The site on this bacterial ABM domain-containing protein posed a problem of mixed chemistry. Leucines and a phenylalanine lay on a helical surface among lysines and glutamines, with an acidic strand alongside. A binder had to cover the nonpolar side chains while finding partners for the charges and exposed backbone around them. All structures and outcomes here were computed, and none came from an experiment.

Target sequence: MILIAKASFPPSSLKEAAKIFSRLPKLPATVKRHGPFFRFDEKGNFLYFSLFKFSEARISFEEKKFLLQRLQAFRDVPGFASSVEEWMNMEETLDAIKKGSADETARTGQP

Starting nanobody: QVQLQESGGGLVQPGGSLRLSCAASGSIRRIEIMGWYRQDPGKGRELVALIYLDGEIDYAGSVKGRFTISRDNAKNTVYLEMSSLKPEDTAVYYCNAVILLPDRTYRDFWGQGTQVTVSS

Here is the predicted structure of the unmutated complex.
Amino acid sequence: MILIAKASFPPSSLKEAAKIFSRLPKLPATVKRHGPFFRFDEKGNFLYFSLFKFSEARISFEEKKFLLQRLQAFRDVPGFASSVEEWMNMEETLDAIKKGSADETARTGQP
Amino acid sequence: QVQLQESGGGLVQPGGSLRLSCAASGSIRRIEIMGWYRQDPGKGRELVALIYLDGEIDYAGSVKGRFTISRDNAKNTVYLEMSSLKPEDTAVYYCNAVILLPDRTYRDFWGQGTQVTVSS
């Protein structure tokens, strides 16, 4: 399973955001990060992007704590907004398509 | 479009009990985490209890054994049963939820808070 973390914050909040980012806990051993990546929007705000690849299709208890920490660590940063998006890899997508087809049709025992 | 609505706060004597409720409404795909935080004036929010969709529970040490968190997934509602209340438990209690929205975005949401006051 893949989570994409996105955030935006004004330049006036950069120092505080960077401080909090430097203090985030280590990733669980089952999680690989690509990023962080940054750009500016049309208004000069910082845009943040990171991809987190999980070894399992379902978020474990330890990984849920990581998600909570990521969502809440910046709550007091002025103008900071964030989201985390759930994405599927190709195999997970094919499984979701198979389950959808099985739900729509009478089951016959076919794979 | 998601709203969290708290209820059940109030004034109670030391040793008393209260039951807080929080219902989530709106466009929701799944609620991964529900819980309670509390805040004294001039301080940050302190974790009280969390309950995960898979049934795991995490309590702050100061409330363990006195507070019980539970959730009703059919009603998208979390409860906090508080017993053996102490003056130190006086705070504004905030409902929190980590929610997967229909667009598959996780966000955290907060209620407006409910006052709990423990005094003789």

Residues are numbered sequentially along each chain, without an antibody numbering scheme. In the starting model, the nanobody's CDR1 and CDR2 loops met the target's helical surface, while CDR3 formed backbone hydrogen bonds to the strand at target Val84 and Glu86. Every replacement was made in the nanobody and compared with the current lead, the best design up to that point.

## Variant 1: position 106

Changing tyrosine 106 to tryptophan in CDR3 left predicted binding unchanged, and the starting design remained the lead. Tyrosine had packed against target Leu3, Ile59, Leu67 and Val84 and hydrogen bonded to Glu86. Tryptophan lost the first two contacts but kept the others, including the backbone bond to Val84. Another aromatic hydrogen bond donor could apparently do similar work.

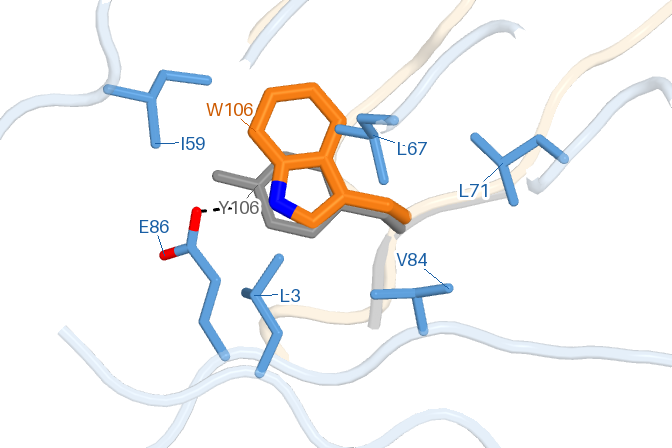
Tyrosine 106 to tryptophan near target Leu67, Val84 and Glu86, with the old side chain gray, the new one orange and target residues blue. Only one of the repeated predictions is pictured each time, with dashes for its possible hydrogen bonds; the text goes by what most predictions agree on, which may be fewer bonds.

## Variant 2: position 33

Predicted affinity increased with isoleucine 33 to leucine in CDR1, and this became the current lead. Both isomers packed against target Leu68. Elsewhere, binder Tyr52 gained contact with Leu68 and binder Arg45 a backbone bond to target Asp76, while binder Arg30 lost its salt bridge to target Glu86. The benefit may have come from a resettling of the interface.

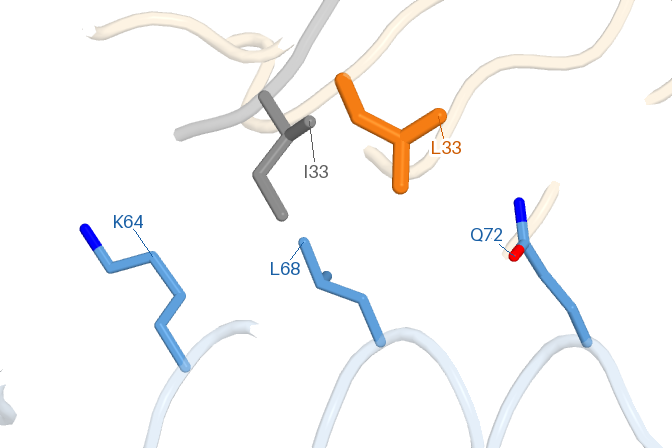
Isoleucine 33 to leucine, with target Lys64, Leu68 and Gln72.

## Variant 3: positions 50 and 106

Leucine 50 to methionine in CDR2, together with tyrosine 106 to valine, greatly reduced predicted binding. No reliable pose emerged. Leu50 had only grazed target Gln72, whereas Tyr106 had packed against target Leu67, Val84 and Glu86. Valine has neither a ring nor a hydroxyl, a plausible cause, although the two replacements could not be separated.

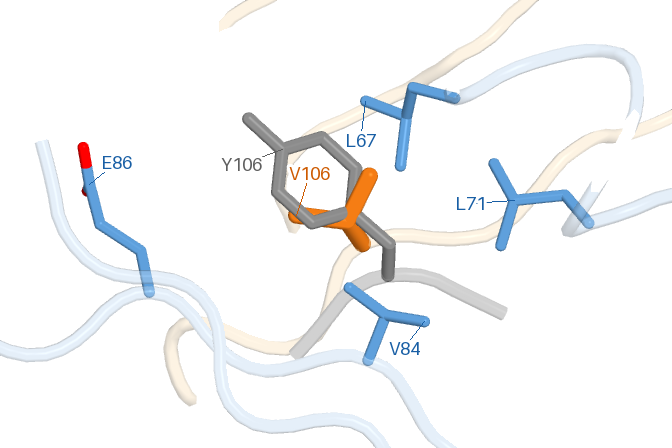
Tyrosine 106 to valine, with target Leu67, Val84 and Glu86.

## Variant 4: position 106

Tyrosine 106 to phenylalanine, made alone, was expected to hurt severely. The complex could no longer be modelled with confidence. Phenylalanine lacks only the hydroxyl that can bond to target Glu86. Since tryptophan had preserved a bond to that residue, the ring probably needed a polar donor as well as nonpolar surface.

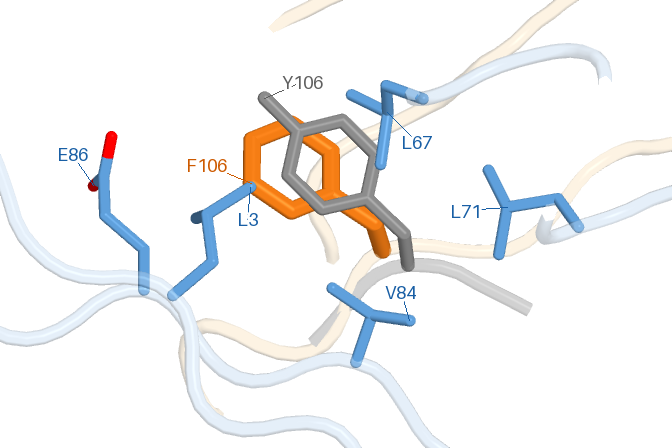
Tyrosine 106 to phenylalanine, with target Leu67, Val84 and Glu86.

## Variant 5: position 108

With aspartate 108 to tyrosine in CDR3, predicted affinity fell sharply. Aspartate had brushed target Leu71, and the much larger ring did no more than brush Leu71 and Arg75. The added bulk brought no substantial packing, but the contacts did not explain so large a loss.

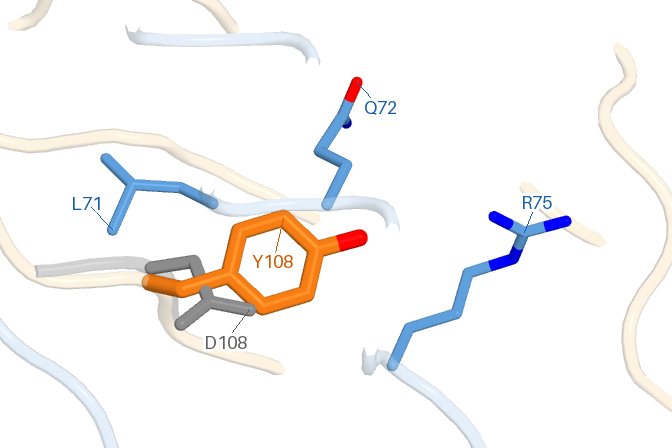
Aspartate 108 to tyrosine, with target Leu71, Gln72 and Arg75.

## Variant 6: position 107

Replacing arginine 107 with serine in CDR3 greatly reduced predicted binding. Arginine had rested against target Ser83, while the short serine made no consistent contact. Neighboring binder Tyr106 also lost its packing on target Glu86, suggesting that the long side chain helped seat this stretch of loop against the strand.

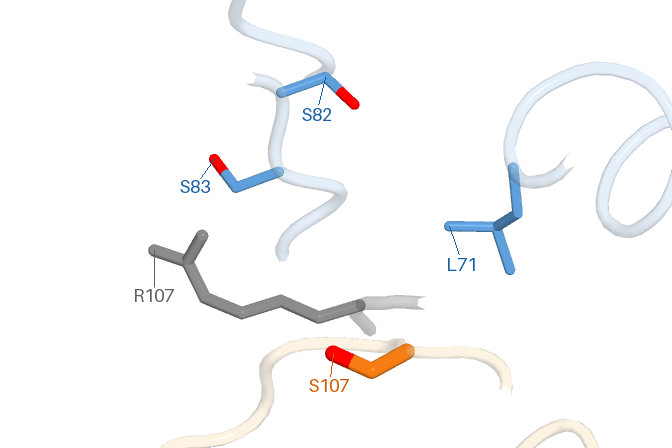
Arginine 107 to serine, with target Leu71, Ser82 and Ser83.

## Variant 7: position 58

A large decrease in predicted affinity followed aspartate 58 to tryptophan in CDR2. Aspartate had formed a salt bridge with target Lys65, and the variant gave no dependable pose. Either the missing charge or the bulk of the indole could have been responsible.

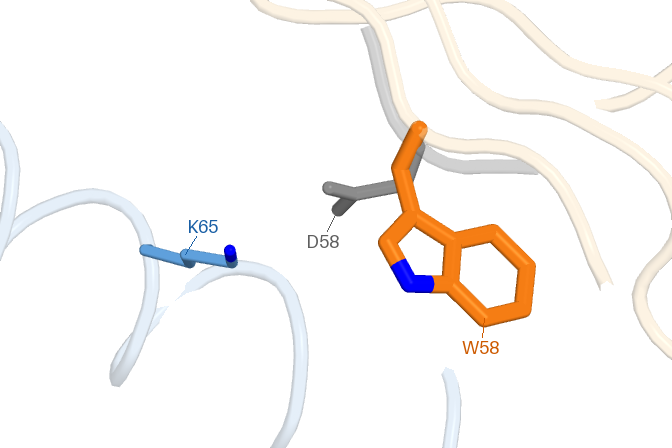
Aspartate 58 to tryptophan beside target Lys65, with the variant laid onto the earlier design's pose.

## Variant 8: positions 33 and 50

Leucine 33 to glycine, combined with leucine 50 to threonine, was expected to hurt badly. The binder's placement became uncertain. The two leucines had lain against target Leu68 and, lightly, Gln72. Shrinking both removed nonpolar surface facing the helix, and glycine may also have loosened CDR1, but neither replacement was tested alone.

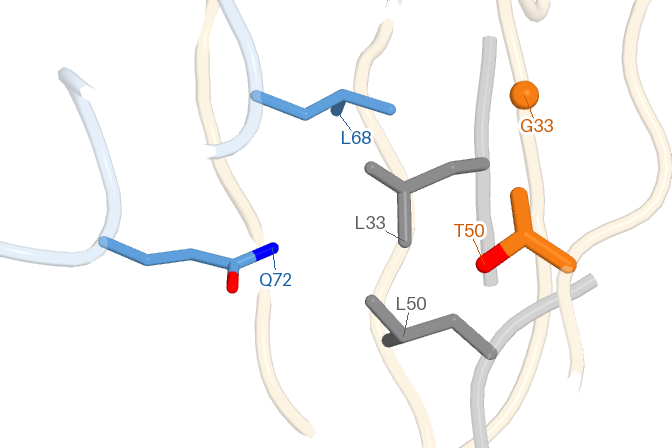
Leucine 33 to glycine and leucine 50 to threonine, with target Leu68 and Gln72.

## Variant 9: position 104

Predicted binding was much reduced by arginine 104 to tyrosine in CDR3, and no trustworthy pose remained. Arginine had held target Glu86 in two ways, through a backbone hydrogen bond and a salt bridge. A neutral, rigid ring could not supply the charge and may have fitted the loop poorly.

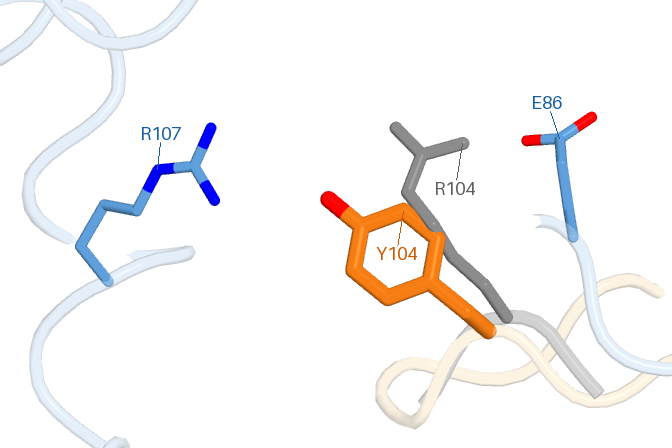
Arginine 104 to tyrosine, with the target's Glu86 and Arg107.

## Variant 10: positions 105 and 108

Threonine 105 to aspartate and aspartate 108 to lysine, both in CDR3, together lowered predicted affinity steeply. The model did not settle on a credible complex. Threonine had packed against target Glu85, so aspartate there risked repulsion, while lysine put a positive charge near target Arg75. Either mismatch could have contributed.

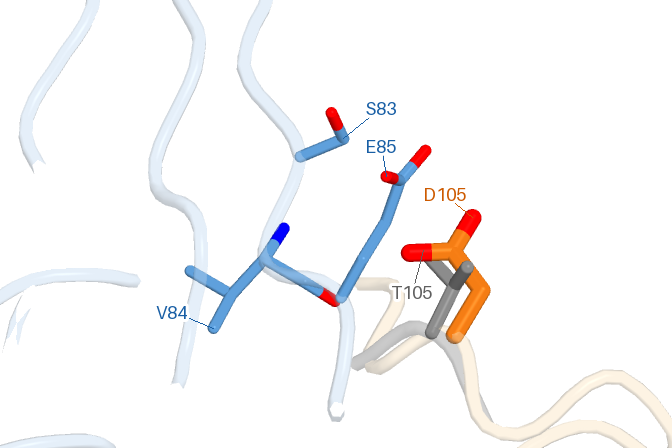
Threonine 105 to aspartate, with target Ser83, Val84 and Glu85.

## Variant 11: positions 56 and 108

Glutamate 56 to arginine in CDR2, paired with aspartate 108 to asparagine, improved predicted binding. Both were carried into the new lead. Arginine kept the packing on target Phe61 but gave up glutamate's salt bridge to Lys65. Asparagine turned a glancing contact with target Leu71 into a hydrogen bond to its backbone. An amide can donate to a carbonyl, as a carboxylate cannot, though the gain could only be credited to the pair.

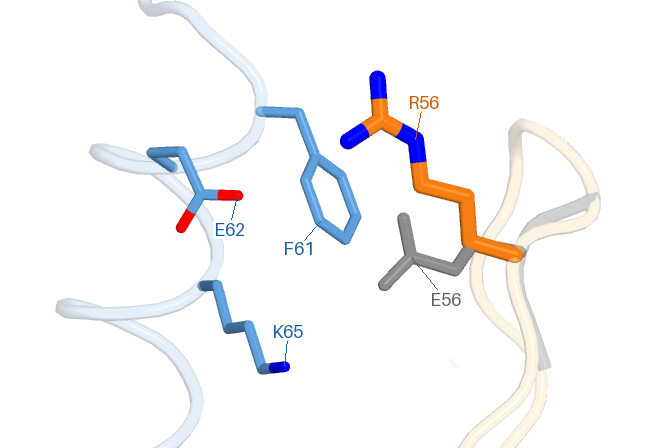
Glutamate 56 to arginine, with target Phe61, Glu62 and Lys65.

## Variant 12: position 100

Leucine 100 to tyrosine in CDR3 made no appreciable difference to predicted binding and was not kept. Leucine had scarcely reached target Glu86, whereas tyrosine packed against it and formed a hydrogen bond. However, binder Arg104 lost its salt bridge and binder Tyr106 its hydrogen bond to that same glutamate. The new contact seemed merely to replace existing ones.

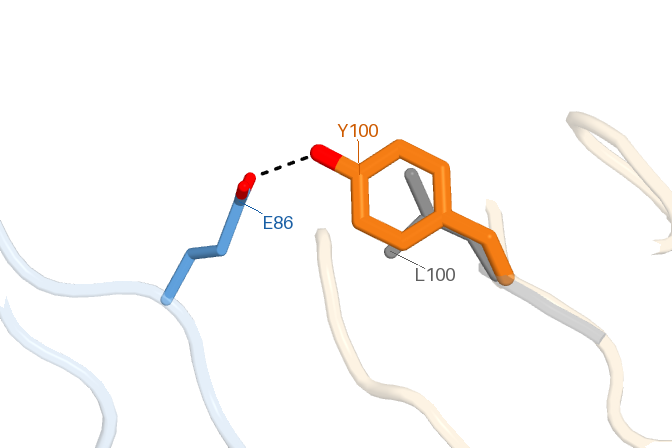
Leucine 100 to tyrosine, with target Glu86.

## Variant 13: positions 32 and 105

Predicted affinity decreased greatly with glutamate 32 to aspartate in CDR1 plus threonine 105 to lysine. The shorter acid kept the salt bridge to target Lys64 but lost its packing on Leu68. Lysine gained a salt bridge to target Glu85, which threonine had only skimmed in this lead. An extra ion pair was thus no guarantee of improvement, although it was unclear which replacement caused the loss.

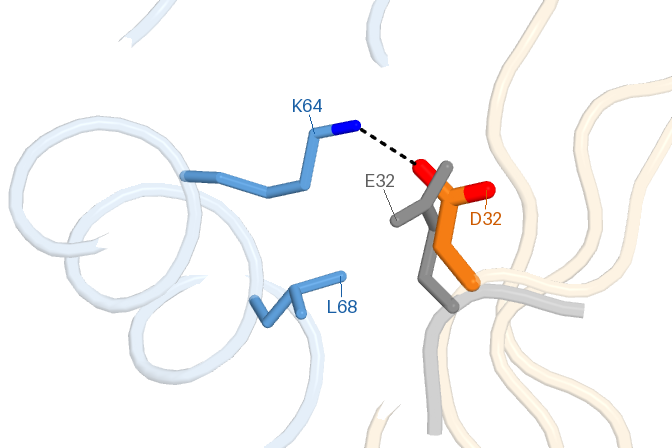
Glutamate 32 to aspartate, with target Lys64 and Leu68.

## Variant 14: positions 50 and 104

Making leucine 50 to valine alongside arginine 104 to isoleucine strongly reduced predicted binding. Valine lost leucine's faint contact with target Gln72. Isoleucine kept the backbone bond to target Glu86 and packed against it, but could form no salt bridge. This was consistent with a preference for arginine, though valine may have shared the responsibility.

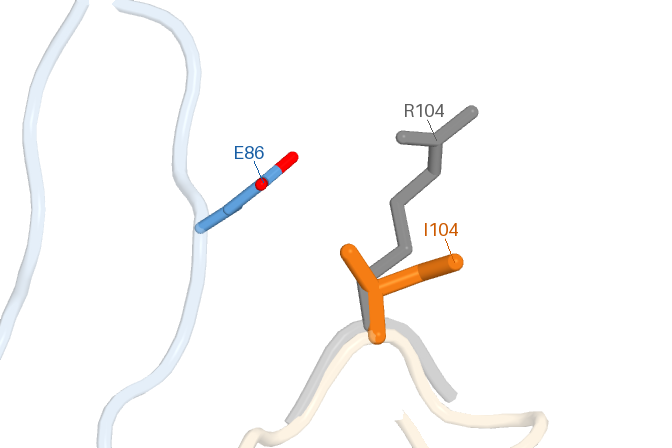
Arginine 104 to isoleucine, with target Glu86.

## Variant 15: position 108

Asparagine 108 to arginine was expected to hurt. Arginine preserved the bond to the backbone of target Leu71 and added packing on Gln72 and Arg75. Meanwhile, binder framework residue Arg45 lost its packing and a hydrogen bond at target Arg75, along with its salt bridge to Asp76. The long cation appeared to gain its contacts at a neighbor's expense.

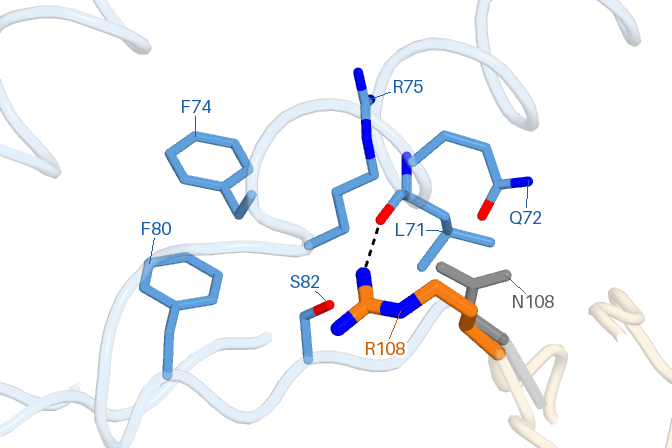
Asparagine 108 to arginine, with target Leu71, Gln72 and Arg75.

## Variant 16: position 106

Tyrosine 106 to threonine decreased predicted affinity. The backbone bond to target Val84 survived, but the packing on Leu67, Val84 and Glu86 disappeared, as did the hydrogen bond to Glu86. Threonine's hydroxyl presumably lay too close to the backbone to reach. The contacts did not reveal why the penalty was milder than with phenylalanine in an earlier lead.

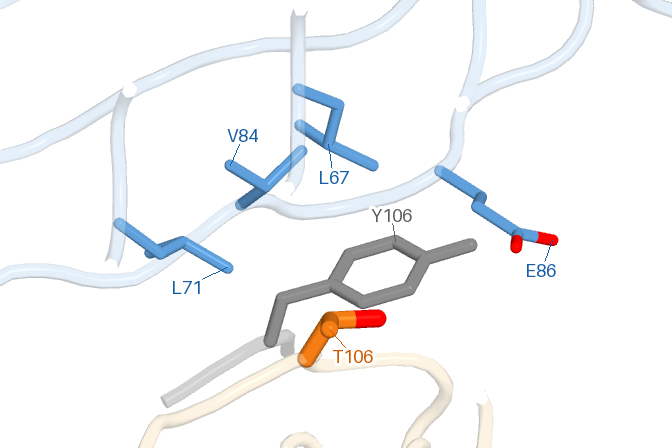
Tyrosine 106 to threonine, with target Leu67, Val84 and Glu86.

## Variant 17: position 33

Leucine 33 to isoleucine, restoring the original residue, improved predicted binding and gave a new lead. The side chain's packing moved from target Leu68 to Phe61. Binder Glu32 also reached Phe61 and binder Val98 met target Gln72, while binder Tyr37 lost its bond to Gln72. The opposite replacement had been favored earlier, so the preference may have depended on the intervening changes at binder positions 56 and 108, or on variation between predictions.

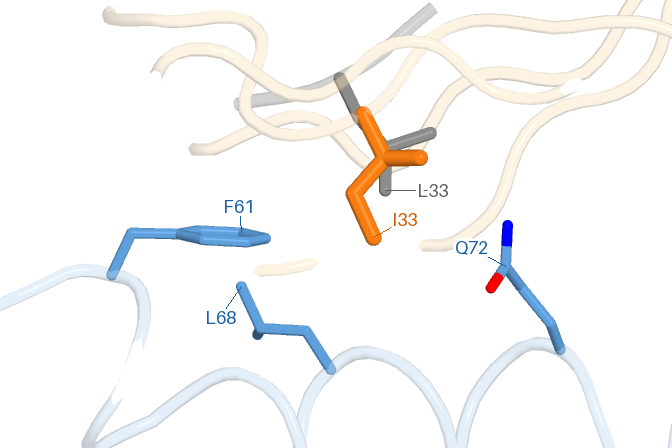
Leucine 33 to isoleucine, with target Phe61, Leu68 and Gln72.

## Variant 18: positions 103 and 104

Predicted binding was reduced by aspartate 103 to threonine with arginine 104 to glycine. Neither residue at 103 touched the target consistently. Glycine retained the backbone bond to target Glu86 but lost the packing and salt bridge. Binder Arg29 paired with Glu86 instead, perhaps cushioning the loss, while binder Glu32 and Ile33 left target Phe61.

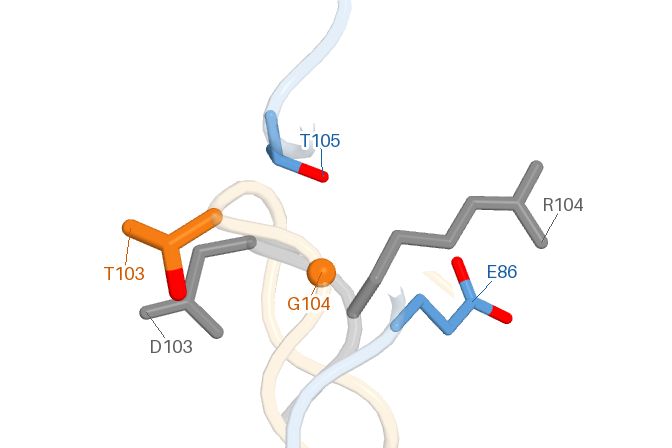
Arginine 104 to glycine and aspartate 103 to threonine, with the target's Glu86 and Thr105.

## Variant 19: position 106

Tyrosine 106 to arginine caused a large drop in predicted affinity, leaving no convincing pose. In this lead, tyrosine had hydrogen bonded to target Lys64 and Glu86 and packed against both, as well as Leu68 and Val84. Arginine might have suited the glutamate, but probably not the lysine or the nonpolar surface.

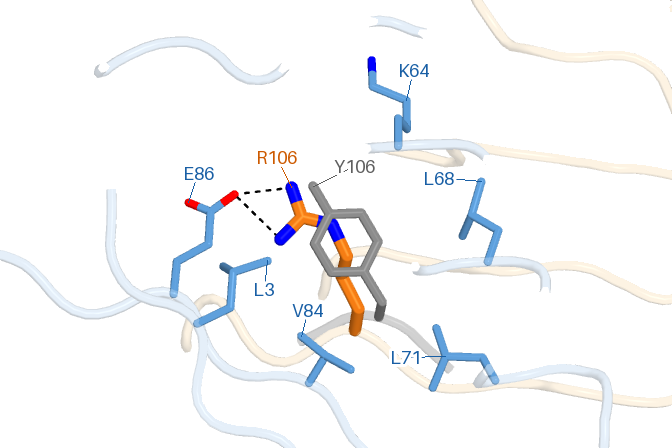
Tyrosine 106 to arginine, with target Lys64, Leu68, Val84 and Glu86.

## The final design

Variant 17 was the best overall, with a confidently modelled interface and far better predicted binding than the start. It differed from the start only by glutamate 56 to arginine and aspartate 108 to asparagine. In its model, binder Arg56 formed a salt bridge with target Glu62.

Final sequence: QVQLQESGGGLVQPGGSLRLSCAASGSIRRIEIMGWYRQDPGKGRELVALIYLDGRIDYAGSVKGRFTISRDNAKNTVYLEMSSLKPEDTAVYYCNAVILLPDRTYRNFWGQGTQVTVSS

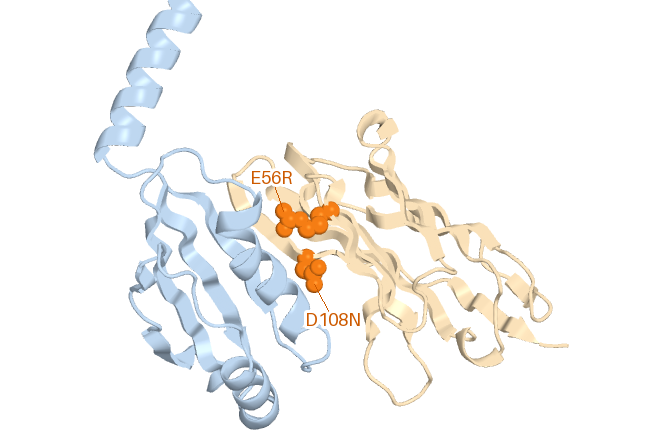
The final complex, with the target pale blue, the binder pale orange and side chains that differ from the start as orange spheres.

## What the target wants

Along the target strand, the predictions favored backbone pairing of binder positions 104 and 106 with Glu86 and Val84. Position 106 was best served by an aromatic hydrogen bond donor, tyrosine or tryptophan. Arginine was preferred at binder position 104, facing target Glu86, and at 107, beside target Ser83.

On the helical surface, they favored isoleucine or leucine at binder position 33, near target Phe61 and Leu68, and glutamate at 32, opposite target Lys64. Arginine at binder position 56 and asparagine at 108 were favored as a pair, meeting target Glu62 and the Leu71 backbone. Binder Tyr52, Asn96 and Arg45 completed the modelled interface at target Gln69, Gln72 and Asp76 respectively, but were never varied.

The predictions disfavored bulky side chains at binder positions 58 and 108, and losing either the ring or the donor at 106. Replacements of binder Leu50 and Thr105 also fared poorly, though only in combinations. New contacts offered no predicted advantage when they displaced ones the binder already made.